# Fitting a helical minibinder to an HTH hxlR-type domain-containing protein

The chemical problem at this site was how to cover a largely greasy surface with charged groups around it. The target, a bacterial HTH hxlR-type domain-containing protein, offered helices carrying aliphatic side chains and a tryptophan, next to an N-terminal loop of mixed character. A binder had to bury that hydrocarbon while leaving polar groups with either water or a partner.

Target sequence: MEKIPELCHVGDALEIIVGKWKPMILLVLLQEGTKRFSDLKRKLPDISQKMLTQNLRELEEEGIIERIVYPEVPPRVEYSISEYGRSLEPLLDAMHSWGVSHVLRKEEKLLHVK

Starting minibinder, 90 residues: SEAERNARLLMIALISAALFEVLVQQTGVPPKQIFAQMAHELRKVMRKHGFTKKEILKVLKEMRRLAKKWLRAQGMGEDAELLDEVSDND

Structure prediction before any mutation:
Amino acid sequence: MEKIPELCHVGDALEIIVGKWKPMILLVLLQEGTKRFSDLKRKLPDISQKMLTQNLRELEEEGIIERIVYPEVPPRVEYSISEYGRSLEPLLDAMHSWGVSHVLRKEEKLLHVK
Amino acid sequence: SEAERNARLLMIALISAALFEVLVQQTGVPPKQIFAQMAHELRKVMRKHGFTKKEILKVLKEMRRLAKKWLRAQGMGEDAELLDEVSDND
């Protein structure tokens, strides 16, 4: 398959779409803004701490989110969408719209948080 | 559960079709080429995440259906028909 330069990020976008947790993490950050680790865990209670840590590390390594450490006592660590991560917003908006519709058909907001 | 797995397959297809639409609108690349590249990458990524060949084919078929529907709605019926030239199998 010949690579098309305008499509060089398609694989990265599809990794997010196919992943179990990255879409949910990104949706929280896009809709609610900057979050601490504990805020993300509270919003996504079914993810283990180990999995949340790993997914955040991967998103940071790919440049999709930013990790900011404030030198308070104790240090405050926050996560936010980077400029690059915002370029994925149309995909995440489609995902959010589907998740909302699915949750509204059920008593619980299962798809949005799982 | 099987129901949750099928819902995930449908979600992947719907959101991948949304990505296709964005790429058609934001690049100068012909829709057939975009679809072919996306199908190639989607197979690779889904296989990496443990999806079976049958599940990947189901997603690709649904993504093609959605992409064709969208292209026709945009007045791009010739491009919609050209998507059938992209193999479901790779």

All structures and binding effects described here were computed, not measured. Each candidate was made from the best design so far, which I call the reference. Target residues are labelled as such, and all others belong to the binder.

## 1. L19V, K48D and H49Y

These swaps, applied to the starting binder, yielded a looser predicted binder. Originally, L19 lay against target L14 and L91, K48 formed a salt bridge with target E15, and H49 hydrogen-bonded to that glutamate while touching target V18. The candidate could not be placed reliably. An aspartate facing a glutamate is a plausible liability, but was not tested alone. The start remained the reference.

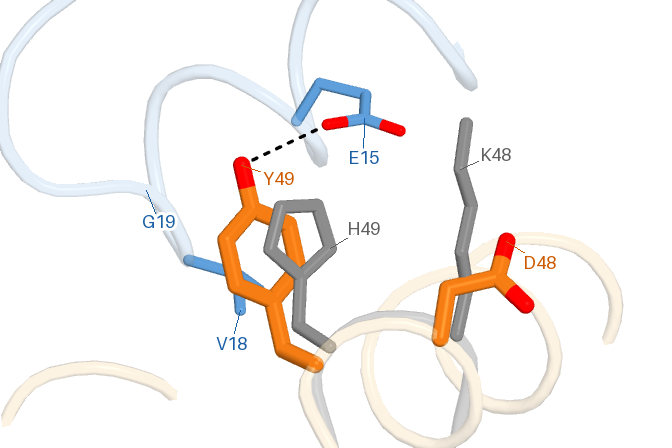
H49Y and K48D near target E15, V18 and G19, with old side chains gray, new ones orange and target residues blue. Dashes in these pictures mark polar contacts in a single prediction; the discussion ignores those that don't recur across predictions.

## 2. L14V and V22Q

Placed in the reference, this pair shifted predicted binding favorably. In helix 1, the smaller V14 still reached target W98, while position 22 had no consistent partner before or after. Elsewhere, L19 lost target L14, and K48 gained a salt bridge to target E58 while approaching the like-charged target K22. Those mixed changes did not clearly explain the gain. Both swaps were carried forward.

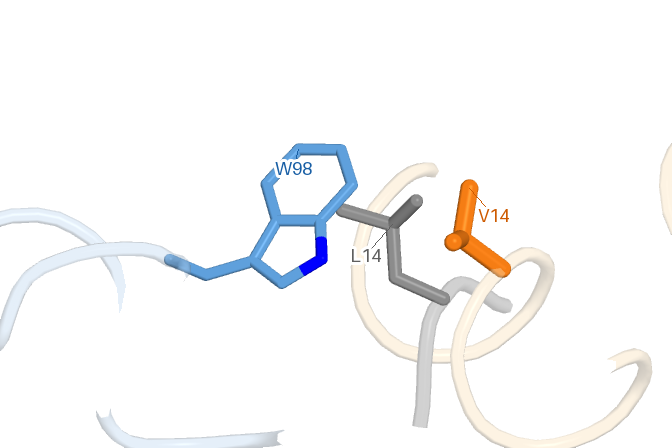
L14V beside target W98.

## 3. A7Y, Q37I and V45N

The binder bearing these swaps was predicted to engage the target about as tightly as the reference. Y7 met target W98 and H102, where alanine had only grazed the histidine, and I37 added target M1 and I4. However, N45 gave up target L14, and H49 lost its hydrogen bond. The added nonpolar contact may have offset those losses. The reference stood.

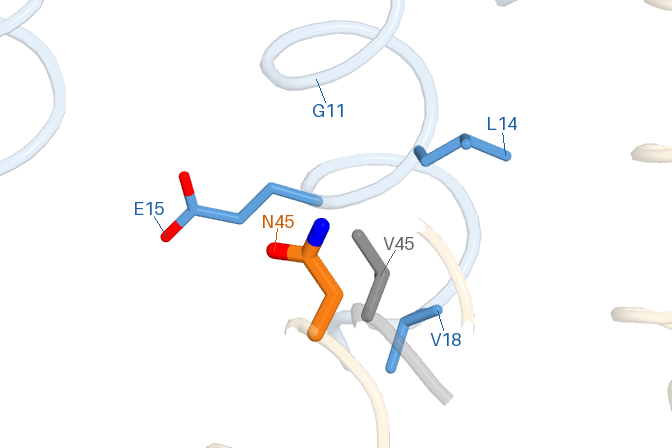
V45N among target G11, L14, E15 and V18.

## 4. M11L, S16V and M46L

The predicted binding outlook for this trio was negative. L11 and L46 kept the methionines' partners, target W98 and V18 respectively, and V16 pressed against target L14 and I17, which serine had only brushed. Yet I12, I15 and F51 lost target I17, A94 and V18, respectively. The branched replacements may have disturbed neighboring packing, and none was kept.

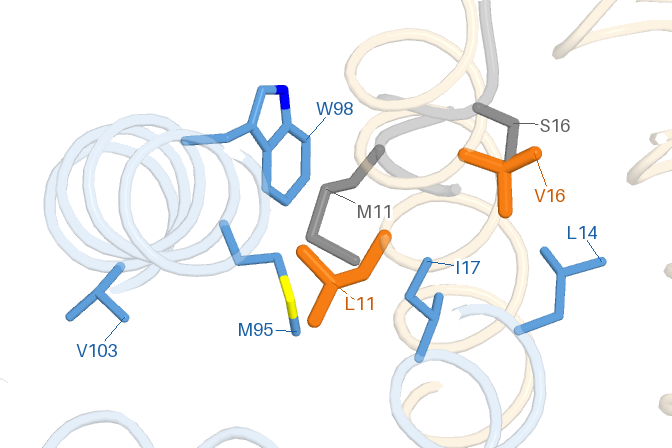
M11L and S16V with target L14, I17, M95 and W98.

## 5. V14A and I15A

If I had to sum up this pair's predicted effect in a word, it'd be neutral. A14 still touched target W98, and A15 retained target I17 and M95 while losing target A94. L19 picked up target L14 and L91, suggesting that neighbors could compensate for smaller side chains on helix 1. The reference was unchanged.

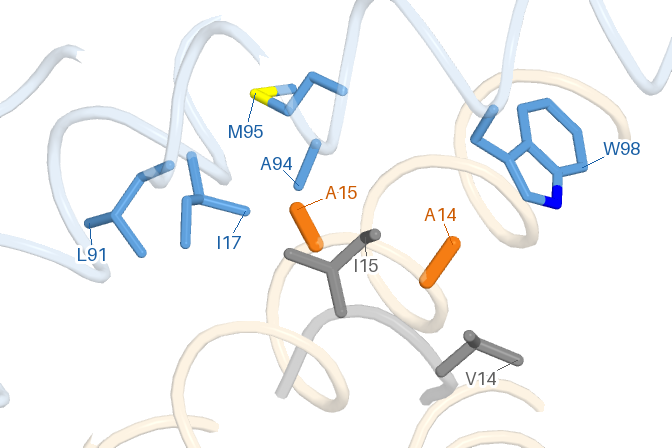
I15A and V14A facing target I17, A94, M95 and W98.

## 6. I12M, M46Y and K48H

Applying these swaps yielded a looser binder in the prediction. I12 had rested on target I17 and V18, whereas M12 only skimmed the valine. Y46 stayed on target V18, but H48 lost the lysine's salt bridges to target E15 and E58. Histidine is shorter and mostly uncharged, so it probably suited this acidic patch poorly, though the lost packing could also have mattered. The candidate was dropped.

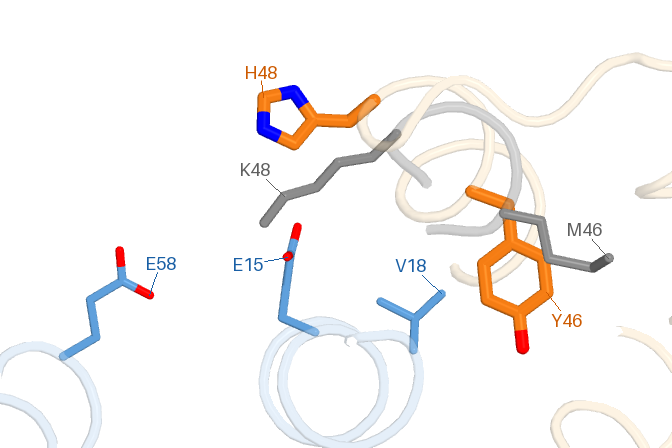
K48H and M46Y near target E15, V18 and E58.

## 7. S16Y and L19I

In the reference, these swaps shifted modelled binding unfavorably. Y16 lay against target V10 and L14, while I19, like the leucine before it, made only glancing contact. The binder shifted on the target, separating V29 from target E6 and I34 from target L7. My inference is that extra bulk at position 16 bought local contact at the expense of the overall fit. Neither swap was retained.

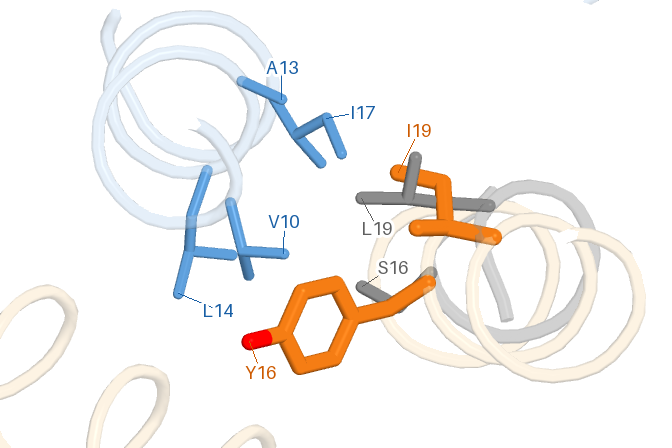
S16Y and L19I with target V10, A13, L14 and I17.

## 8. R8P, L10F and I34R

This candidate was predicted to engage the target far less tightly than the reference, and was set aside. R8 had hydrogen-bonded to the backbone of target V18, L10 had touched target W98, and I34 had covered target L7. No dependable model of the new complex emerged. Proline cannot supply that hydrogen bond and tends to disrupt helices, and R34 brought charge to a greasy contact, so either could have contributed.

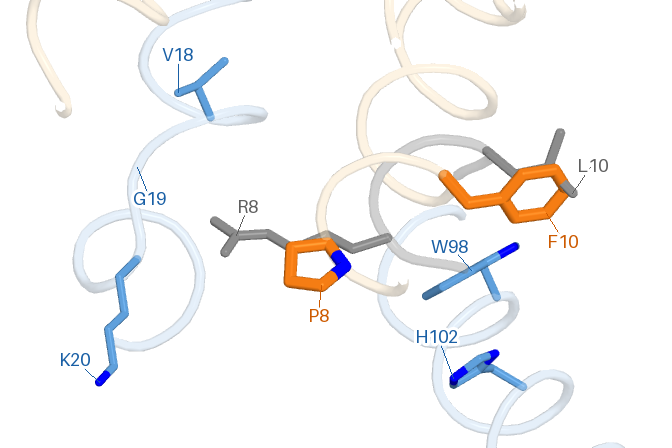
R8P and L10F near target V18, K20, W98 and H102.

## 9. S16Q and K48Y

The computed binding outlook here was strongly negative. S16 had sat lightly against target L14 and I17, while K48 had paired with target E15 and E58. The new arrangement was too uncertain to read, but tyrosine could not replace the positive charge, and glutamine may have crowded a nonpolar spot. The reference stayed.

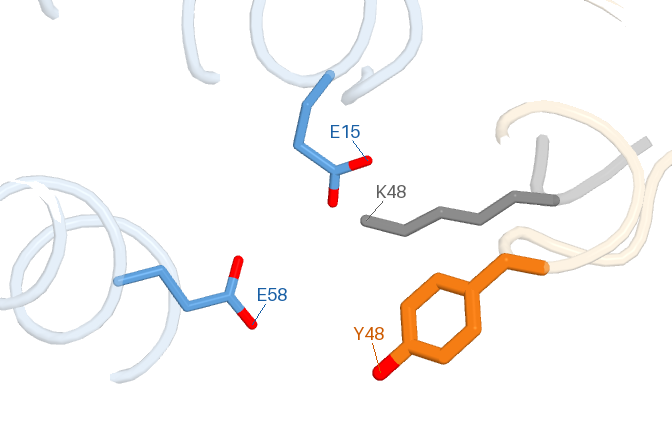
K48Y beside target E15 and E58.

## 10. M11F and Q37Y

In a word, the prediction for these swaps was neutral. Q37 had touched target L7, and Y37 extended that to target M1, I4 and V10. Meanwhile, position 11 traded target W98 for target I17, P23 and M95, and L10 also left the tryptophan. Wider coverage of the N-terminal loop may have been cancelled by losses around that ring. Neither swap was adopted here.

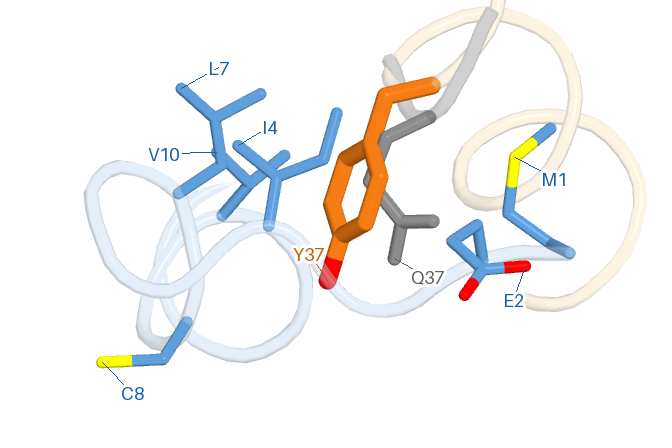
Q37Y among target M1, I4, L7 and V10.

## 11. R8N and V29N

These two swaps yielded a binder expected to hold the target more loosely. N8 lost the arginine's hydrogen bond to the backbone of target V18, probably for lack of reach. In the binder's loop, V29 had contacted target I4 and E6, whereas N29 merely brushed target L7. The binder also moved, and T27 lost target E6. The reference was retained.

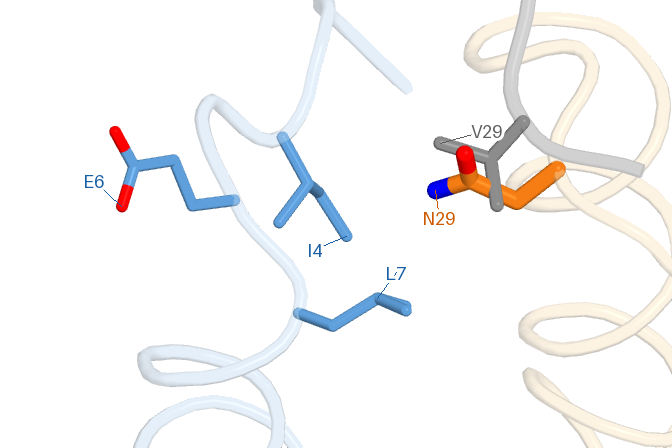
V29N near target I4, E6 and L7.

## 12. E4I, I12L and H49N

Placing these swaps in the reference caused a large unfavorable shift in predicted binding. E4 had no regular partner, but I12 had covered target I17 and V18, and H49 had engaged target E15 and V18. That made positions 12 and 49 the likelier culprits, although without a trustworthy structure the cause remained open. Nothing was carried forward.

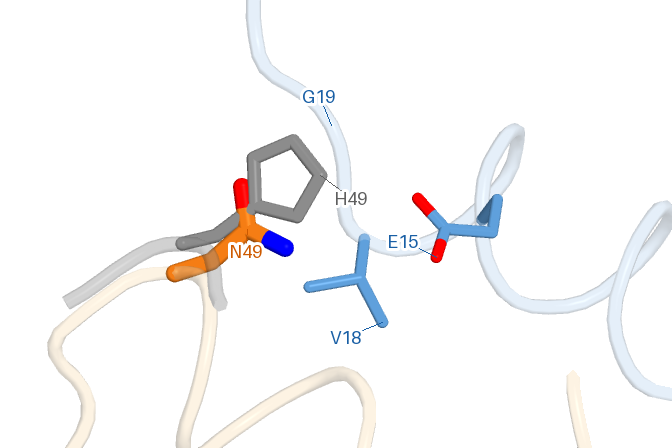
H49N beside target E15, V18 and G19.

## 13. I15F and Q33L

The binder carrying this pair engaged the target about as tightly as the reference in the prediction. F15 kept target I17, A94 and M95 and added target W98. L33, like the glutamine, hardly reached target I4 and L7. The extra hydrophobic surface brought no apparent net benefit, so the reference held.

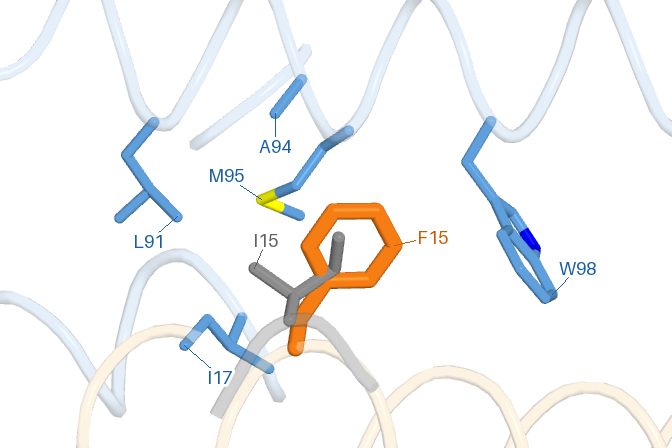
I15F facing target I17, A94, M95 and W98.

## 14. I15G and Q37Y

For this combination, the predicted binding outlook was positive. G15 surrendered most of the isoleucine's packing, but A18 gained target L91, L19 gained target A13, and R8 gained target K20. Y37 again spread across target M1, I4, L7 and V10. Removing a side chain may have let helix 1 settle differently. Since Q37Y had also appeared in a neutral candidate, I would not credit it alone. This became the reference.

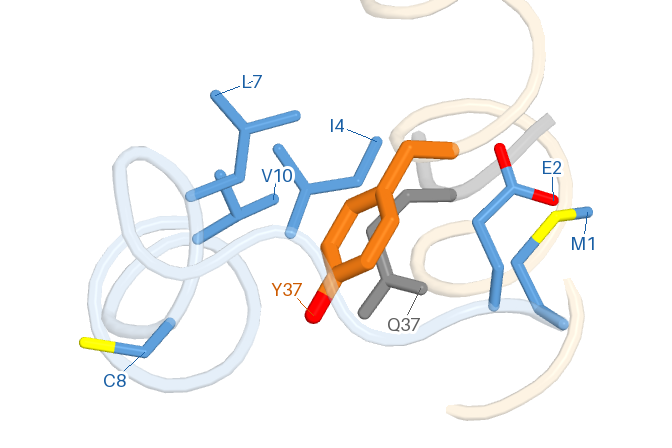
Q37Y with target M1, I4, L7 and V10.

## 15. Y37H, H49K and K69E

My one-word summary of this prediction would be neutral. H37 lost target M1 and I4 but added a hydrogen bond to the backbone of target L7, possibly a fair exchange. K49 kept target V18 without the hydrogen bond to target E15, suggesting that bond was dispensable here. Position 69, in helix 3, made no lasting contact either way. The reference did not change.

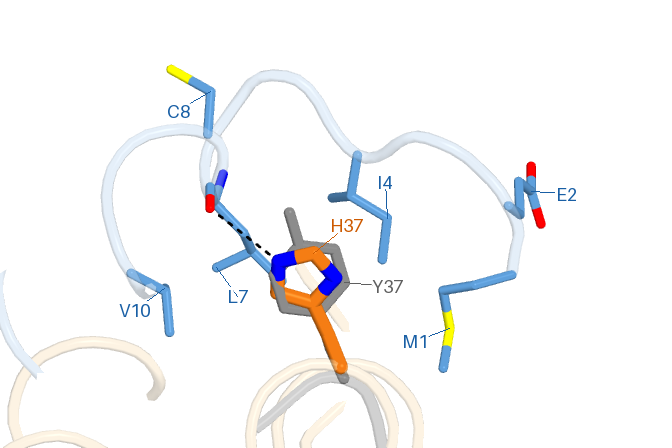
Y37H near target M1, I4, L7 and V10.

## 16. L10M, I12V and L19H

Applied together, these swaps yielded a tighter predicted binder. M10 kept target W98, and V12 kept target I17 and V18. H19 retained target A13 but exchanged target L14 and I17 for target L91. Elsewhere, A7 reached target W98, and Q22 hydrogen-bonded to the backbone of target S87. Helix 1 may have seated better as a whole, though no swap was isolated. All three entered the reference.

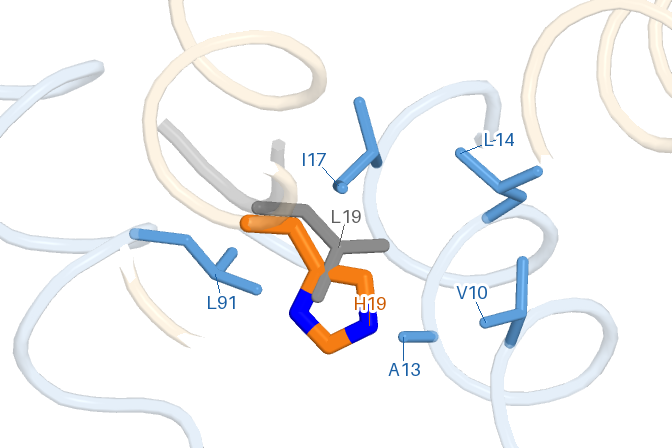
L19H among target A13, L14, I17 and L91.

## 17. A18M, Y37I and H40W

Introduced into the new reference, these swaps shifted predicted binding unfavorably. M18 added target A94, but I37 lost target M1 and V10, and W40 failed to keep the histidine's contact with target M1. Q22 also slipped off target P90. Reduced coverage of the target's N-terminal region was a plausible cost, and the swaps were not kept.

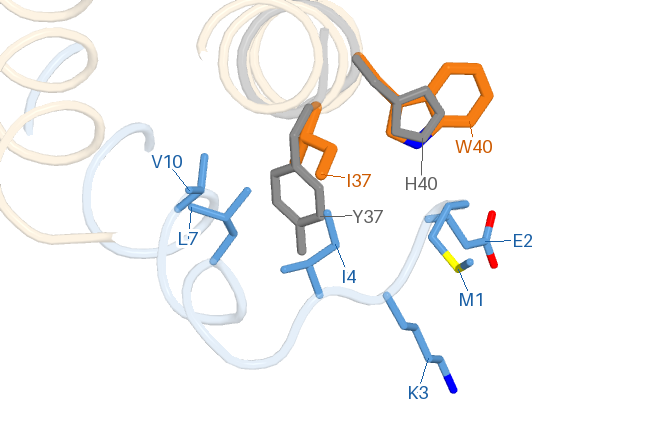
Y37I and H40W near target M1, I4, L7 and V10.

## What the predictions favor

Candidate 16 was the best overall, with predicted binding far better than the start. It carried L10M, I12V, L14V, I15G, L19H, V22Q and Q37Y.

Final sequence: SEAERNARLMMVAVGSAAHFEQLVQQTGVPPKQIFAYMAHELRKVMRKHGFTKKEILKVLKEMRRLAKKWLRAQGMGEDAELLDEVSDND

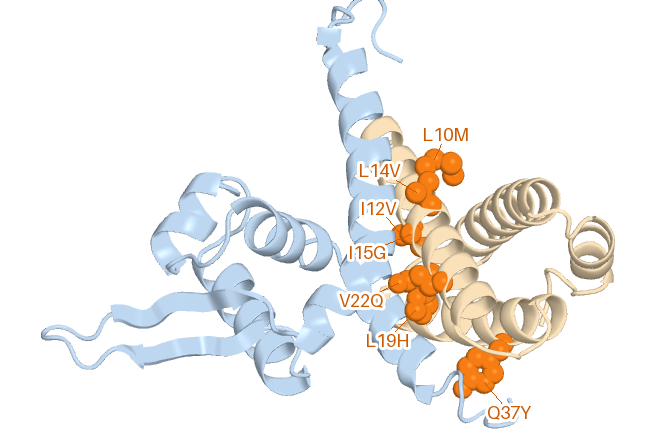
The final complex, with the target pale blue, the binder pale orange and side chains that differ from the start as orange spheres.

Because the swaps came in groups, preferences at single positions are inferences. The predictions favored nonpolar side chains at 7, 10, 11 and 14 around target W98, and at 12, 45, 46 and 51 around target V18. They also favored hydrophobic cover for target L7 from L23 and I34, and a broad ring at 37 paired with glycine at 15. H19 and Q22 were accommodated near target L91 and the backbone of target S87.

Among polar contacts, the predictions favored a long hydrogen-bond donor at 8 for the backbone of target V18 and a positive charge at 48 for target E15, with histidine or lysine at 49. Every candidate that replaced R8, M46 or K48, enlarged S16, or made position 29 or 34 polar fared worse, so those are the changes the predictions suggest avoiding.